The target here is sperm-specific class P protein 34, a small protein from the nematode order Rhabditida, and the chain shown may be just one domain of it. The binder is a nanobody, a single antibody domain that reaches its target mainly through three loops, CDR1 to CDR3. Nothing here was tested at the bench: the structures and every effect on binding are a model's predictions. Both chains are numbered straight through from their first residue.

Target sequence: MINVDPPTGNYPATGGNSTHNITSESDSRLAFKVKSSNNEHYRVRPVYGFVDAKGKSKLDINRLPGPPKEDKIVIQYAEVPAEETDPMAPFKAGAQQGEIIVKLIAA
Starting nanobody: EVQLVESGGGLVQAGGSLRLSCAASGRTFNIHSMGWFRQAPGKERTFVARITLELGWTYYADSVKGRFTISRDNAKNTVYLQMNSLKPEDTAIYYCAASVQEGNQVRLKYWGQGTQVTVSS

Modelled complex:
Amino acid sequence: MINVDPPTGNYPATGGNSTHNITSESDSRLAFKVKSSNNEHYRVRPVYGFVDAKGKSKLDINRLPGPPKEDKIVIQYAEVPAEETDPMAPFKAGAQQGEIIVKLIAA
Amino acid sequence: EVQLVESGGGLVQAGGSLRLSCAASGRTFNIHSMGWFRQAPGKERTFVARITLELGWTYYADSVKGRFTISRDNAKNTVYLQMNSLKPEDTAIYYCAASVQEGNQVRLKYWGQGTQVTVSS
């Protein structure tokens, strides 16, 4: 299981950024994949990554100028072997572990 | 509780097509995505395709990309799997599955009973 802190991104509609910690409670190393409901107004970095067992990883979100709106990020995650070097690998196979949602609020 | 009921399985010759349906009933308000897994004889259950109900995001296993299409009808709480260019290796029991959103967590929670698809050479 992963958590994201802060669990919500808040931005001026005219633009801004936020940094989030993806934290893992798993005993296994995880890979993650990030999708946005609004690719026009949001950029995320990284789109794919790892989080070590019981570790954390950073996710940066940048809001571009646009109208006020609620959107979301979905972070899909999957267990990977300790030796895995490609964070995309489990998602090519359709891995099925879990997802977490981060609400994005622009006002 | 949510019940998932599959239909549309059967016997088809290689190169043919089938369309699977999965209808969800019960307390469906928190379903986030629906999709399909399959299990061939003696094999583990593997992912085939899924679609998110709100935004319509689709995901496919590499082995079915370009041949299978998942779609949704939210008014009927139903998803469809159009299977074209079927191969003998597509022979399996196809299971509908649903993930639910609880807070900000999404977890696979519900399974159907499965429908047999058999592709003869």

The site is built largely from strands. It takes in the target's Ile2 to Val4, Lys35 and Ser36, Lys72, Val74 and Gln76, and Gly98 to Ile101, with loop residues such as Met1, Ser37, Gly94 and Gln96 around them. It therefore mixes greasy side chains with positive lysines and one negative residue, Glu99.

In the starting model, the nanobody's Arg50 and Glu54 form salt bridges with the target's Glu99 and Lys72. Trp57 lies across Lys35, Ser36, Ser37 and Val74, while CDR3 runs along Glu99 to Ile101, partly through backbone hydrogen bonds. This design is the first reference.

In round one, grafting asparagine 104 to glycine and glutamine 105 to asparagine onto the reference is predicted to loosen its grip on the target badly. In CDR3, Asn104 rested on the target's Ile100 and paired backbone to backbone with Ile101; Gln105 touched Met1 and Ile100 and hydrogen-bonded to the backbone of Ile2. The model can't place either replacement reliably. Both are smaller, so lost reach is a plausible cause, but the two effects can't be separated. The reference stays.

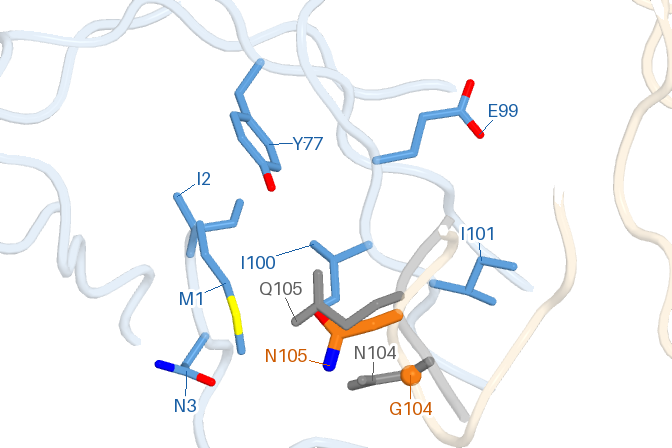
Asparagine 104 to glycine and glutamine 105 to asparagine, near the target's Ile2, Ile100 and Ile101; the old side chains are gray, the new ones orange and the target's residues blue. Only one of the repeated predictions is pictured each time, with dashes for its possible hydrogen bonds; only those that persist from model to model count as bonds in the text.

In round two, binding was evaluated for glutamate 54 to aspartate, which is predicted to neither help nor hurt it. This CDR2 residue forms a salt bridge with the target's Lys72, and the aspartate still does. The likely reason is that the negative charge is kept, even on a shorter side chain. The mutation isn't carried forward.

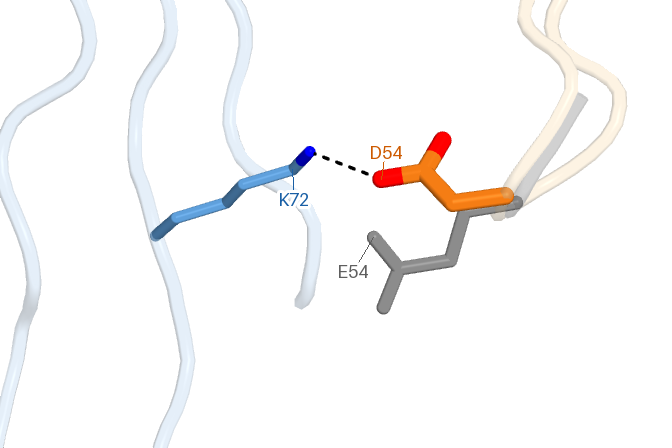
Glutamate 54 to aspartate, beside the target's Lys72.

In round three, I'd call leucine 55 to asparagine a clear loser for binding the target, going by the prediction. Leu55, also in CDR2, packed against the target's Ser37; the asparagine has no dependable position. It swaps a greasy side chain for a polar one of similar size, so the lost hydrophobic character probably matters. The reference is unchanged.

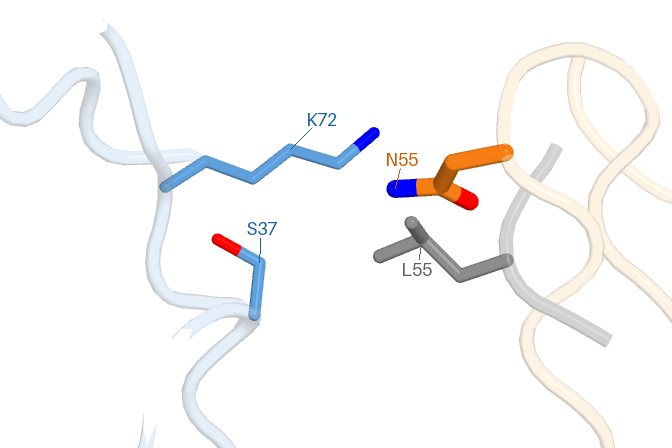
Leucine 55 to asparagine, near the target's Ser37 and Lys72.

Round four: should glutamine 101 to phenylalanine and valine 106 to phenylalanine be made together, recognition of the target is expected to deteriorate sharply. In CDR3, Gln101 sat on the target's Ile101, while Val106 touched Glu99 and Ile101 and shared a backbone-to-backbone hydrogen bond with Glu99. Neither phenylalanine settles into a trustworthy position. Two bulky rings may be too much for this stretch, though either could be the culprit. The pair is dropped.

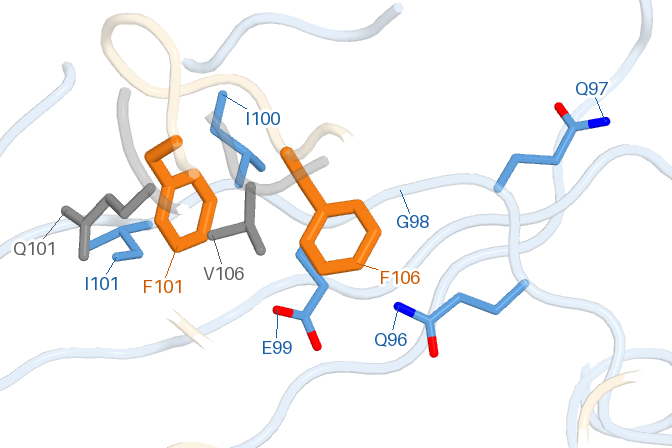
Glutamine 101 and valine 106, both to phenylalanine, near the target's Glu99, Ile100 and Ile101.

In round five, next to the reference, the variant with arginine 50 to leucine and glutamine 101 to methionine is predicted to bind the target far worse. Arg50, in CDR2, held the target's Glu99 in a salt bridge, and Gln101 packed on Ile101. The new side chains can't be located with confidence. Leucine has no charge to offer Glu99, which may explain part of the loss, but the methionine could contribute too. The reference holds.

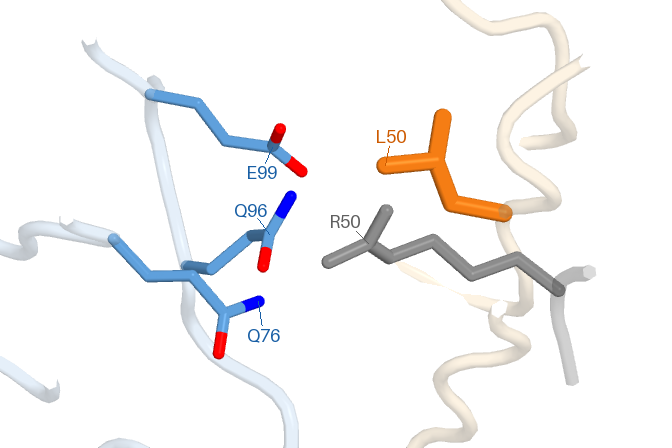
Arginine 50 to leucine, near the target's Gln96 and Glu99.

In round six, grafting tryptophan 57 to glutamate onto the reference is predicted to loosen its grip on the target severely. This CDR2 tryptophan covered Lys35, Ser36, Ser37 and Val74 of the target, and the glutamate finds no well-defined place there. A negative charge beside Lys35 might sound attractive, but it apparently doesn't make up for the lost aromatic surface. The tryptophan stays.

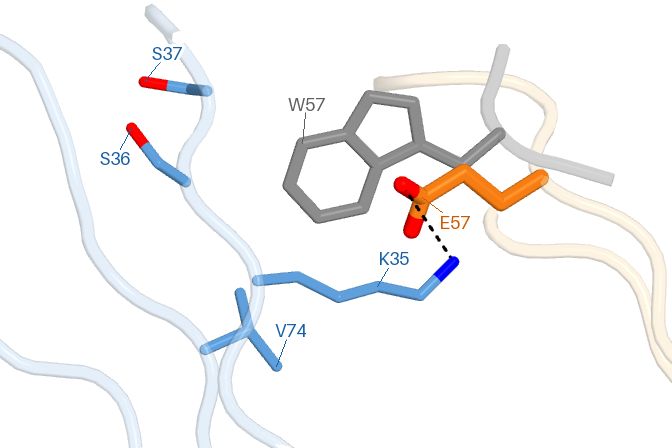
Tryptophan 57 to glutamate, over the target's Lys35, Ser36, Ser37 and Val74.

In round seven, binding was evaluated for arginine 107 to aspartate, which is predicted to hurt it. This CDR3 arginine had no steady contact with the target, and the aspartate's position is uncertain. The charge reverses, but the contacts don't explain the drop. The reference keeps its arginine.

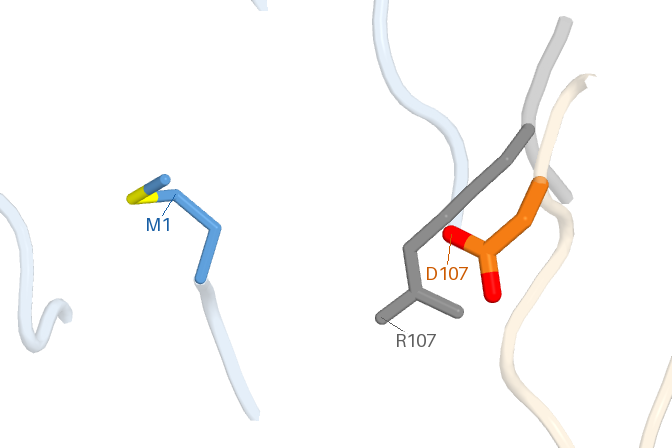
Arginine 107 to aspartate, near the target's Met1.

In round eight, I'd call arginine 50 to tryptophan with arginine 107 to threonine a heavy loser for binding the target, again by prediction. Arg50 starts with its salt bridge to the target's Glu99, and Arg107 with no steady contact; neither newcomer can be modelled reliably. Tryptophan is large but uncharged, so the missing partner for Glu99 is a reasonable suspect, with the threonine's share unknown. Neither mutation is kept.

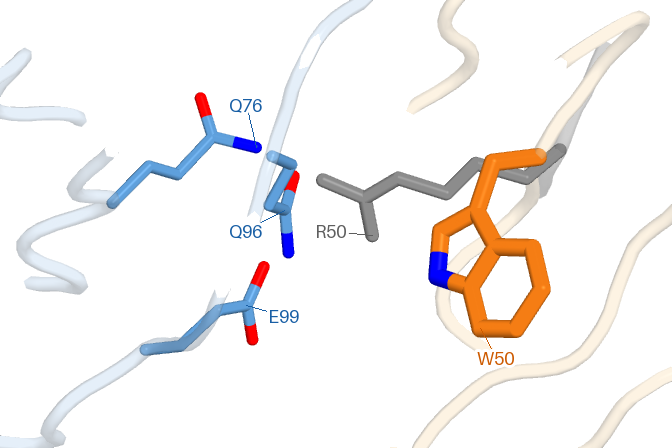
Arginine 50 to tryptophan, near the target's Gln96 and Glu99.

Round nine: should tyrosine 59 to arginine and leucine 108 to arginine be made together, recognition of the target is expected to continue unaltered. Tyr59, in CDR2, packed on the target's Lys35; Arg59 makes only fleeting contact with Gln76 and Phe91. In CDR3, Leu108 touched nothing steadily, whereas Arg108 hydrogen-bonds to the backbone of the target's Gln96. That gain may offset the loss at position 59, but the pair can't prove it. The reference remains.

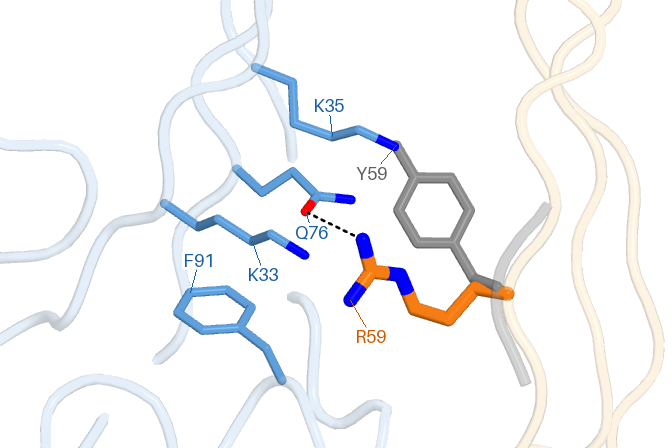
Tyrosine 59 to arginine, near the target's Lys35, Gln76 and Phe91.

In round ten, next to the reference, the arginine 50 to glutamine variant is predicted to bind the target worse. Here position 50 changes alone. The salt bridge with the target's Glu99 goes, and the glutamine has no clear resting place. Glutamine is polar but neutral, which suggests that the positive charge itself counts. Arg50 stays.

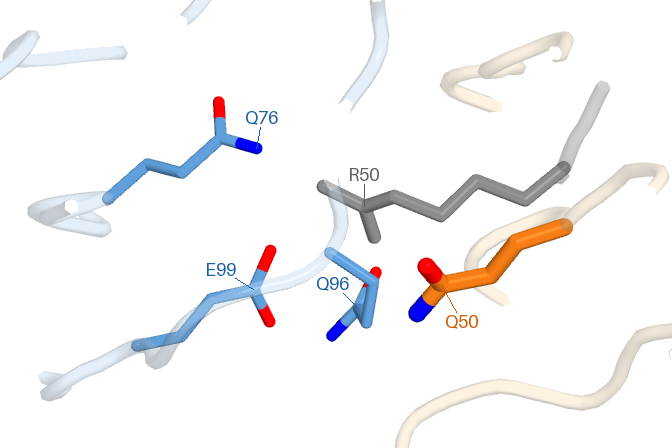
Arginine 50 to glutamine, near the target's Gln96 and Glu99.

In round eleven, grafting glutamine 105 to asparagine and leucine 108 to proline onto the reference is predicted to loosen its grip on the target greatly. Gln105 again starts on the target's Met1 and Ile100, bonded to the backbone of Ile2, while Leu108 has no steady contact. Both replacements are poorly resolved. The shorter asparagine may fall short, but proline also stiffens the backbone, so the blame is shared. The reference stands.

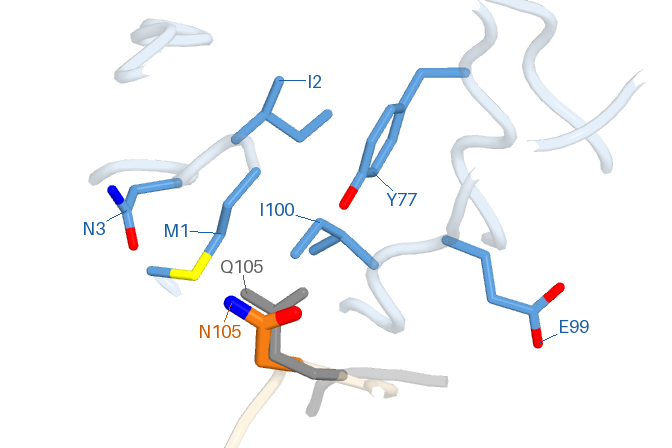
Glutamine 105 to asparagine, near the target's Met1, Ile2 and Ile100.

In round twelve, binding was evaluated for tryptophan 57 to phenylalanine, which is predicted to hurt it badly. The tryptophan's cover over the target's Lys35, Ser36, Ser37 and Val74 gives way to a ring the model can't pin down. Phenylalanine is aromatic but smaller, so size seems to matter here as well as aromatic character. Trp57 is retained.

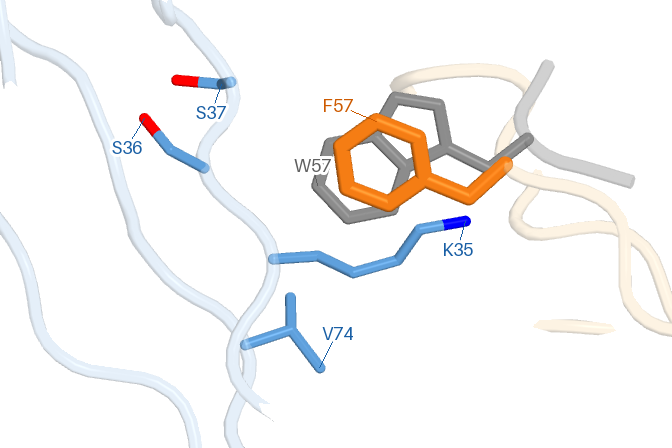
Tryptophan 57 to phenylalanine, over the target's Lys35, Ser36, Ser37 and Val74.

In round thirteen, I'd call tryptophan 57 to phenylalanine with glutamine 105 to asparagine a marked loser for binding the target, as predicted. The mutations put at risk both the broad tryptophan contact and Gln105's contacts with the target's Met1, Ile2 and Ile100, and neither new side chain is placed with confidence. The smaller ring is costly by itself; what the asparagine adds remains unclear. The reference doesn't move.

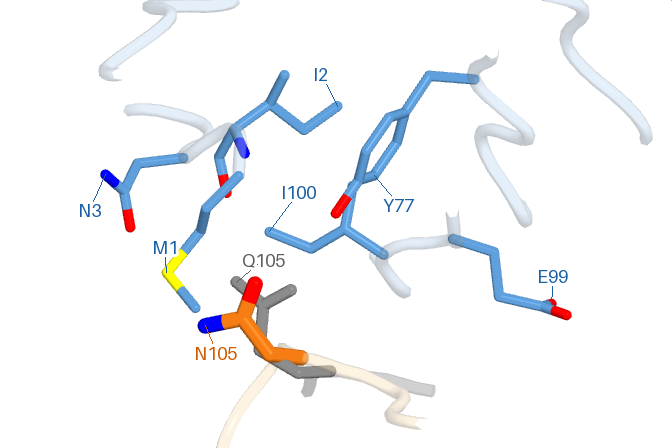
Glutamine 105 to asparagine, near the target's Met1, Ile2 and Ile100.

Round fourteen: should serine 99 to arginine be made, recognition of the target is expected to improve. Ser99, in CDR3, had no steady contact, while Arg99 hydrogen-bonds to the backbone of the target's Gln96. His32 loses its hydrogen bond to Glu99, yet the balance is favorable, probably because the longer, polar arginine reaches a partner that serine couldn't. This variant becomes the new reference.

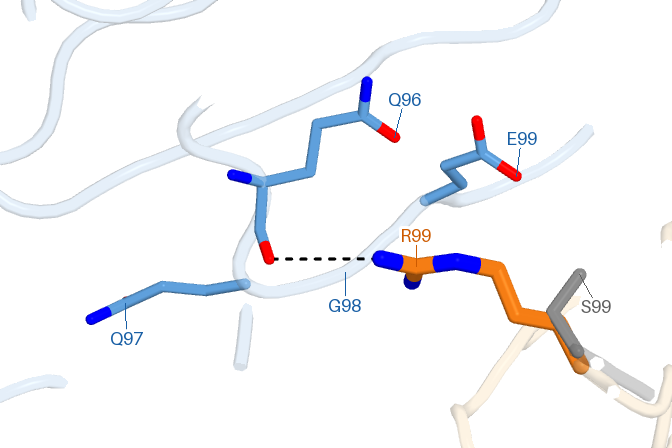
Serine 99 to arginine, near the target's Gln96 and Glu99.

In round fifteen, next to the new reference, the tyrosine 59 to arginine variant is predicted to bind the target worse. Tyr59 packed on the target's Lys35 and Gln76. Arg59 instead packs on Gly94 and hydrogen-bonds to the backbone of Phe91, but its positive charge lies close to Lys33, and that repulsion may be the cost. Elsewhere, Arg50 loses its salt bridge with Glu99, while His32 regains a hydrogen bond to it. Tyr59 is kept, as is Arg99.

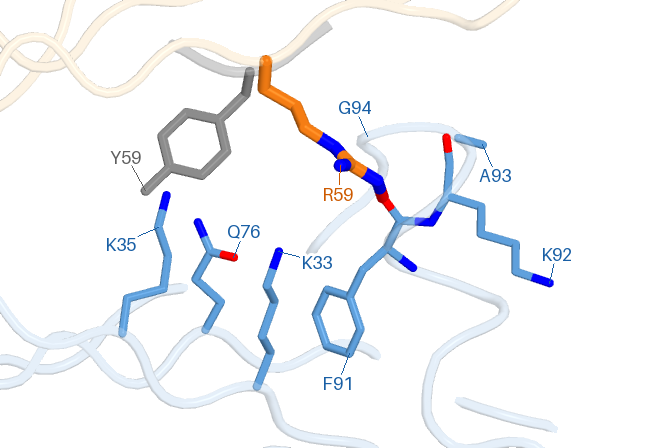
Tyrosine 59 to arginine, near the target's Lys33, Lys35, Phe91 and Gly94.

In round sixteen, grafting histidine 32 to phenylalanine and leucine 55 to phenylalanine onto the reference is predicted to improve its grip on the target by a wide margin. His32, in CDR1, made only glancing contact with Lys72, Glu99 and Ile101; Phe32 packs on the target's Val74 and Ile101. Leu55 touched Ser37, and Phe55 covers Lys72 as well. Phe47 shifts from Gly94 to Gln96, and Tyr59 no longer packs on Lys35. More hydrophobic surface is the likely gain, though the two mutations can't be ranked. Both are carried forward.

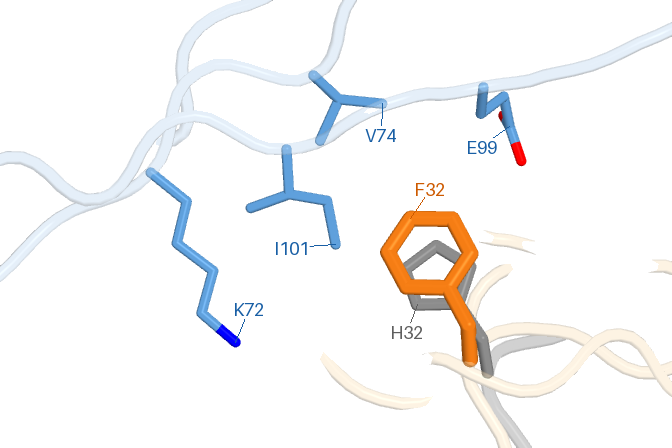
Histidine 32 to phenylalanine, near the target's Lys72, Val74 and Ile101.

That variant is the overall best, predicted to bind far better than the starting design. It carries three mutations: histidine 32 to phenylalanine, leucine 55 to phenylalanine and serine 99 to arginine.

Final nanobody: EVQLVESGGGLVQAGGSLRLSCAASGRTFNIFSMGWFRQAPGKERTFVARITLEFGWTYYADSVKGRFTISRDNAKNTVYLQMNSLKPEDTAIYYCAARVQEGNQVRLKYWGQGTQVTVSS

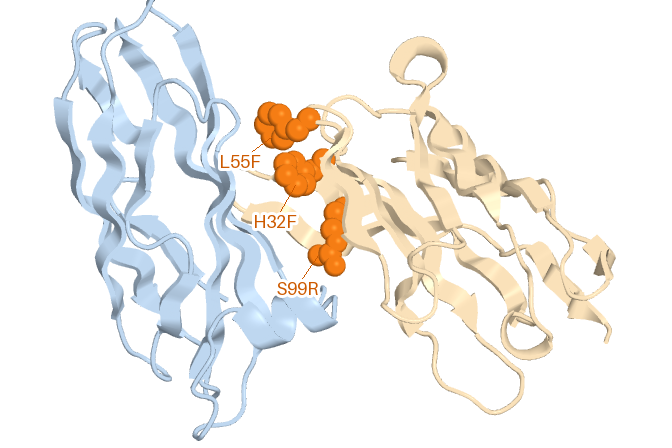
The whole final complex, with the target in pale blue, the nanobody in pale orange and the side chains that differ from the start as orange spheres.

So what does this target want from a binder? The predictions favor a large aromatic at position 57, where tryptophan spans Lys35, Ser36, Ser37 and Val74; phenylalanine and glutamate both fall well short. They favor a positive charge at position 50 facing Glu99, since neutral glutamine alone weakens binding, and a negative one at position 54 facing Lys72, where glutamate and aspartate do equally well.

Position 55 looks best greasy: asparagine is costly, while phenylalanine belongs to the best design. Phenylalanine at 32 shares that credit, resting on Val74 and Ile101. Arginine at 99 earns its place by reaching the backbone of Gln96.

In CDR3, the safest reading is to keep Gln101, Asn104, Gln105 and Val106, which line Glu99 to Ile101 and the start of the chain. Changes there came with large predicted losses, but always in company, so no single one is proven harmful. Avoid aspartate at 107, even though the contacts don't say why, and be wary of arginine at 59: it hurts alone in the improved design, close to Lys33, and broke even only alongside arginine 108.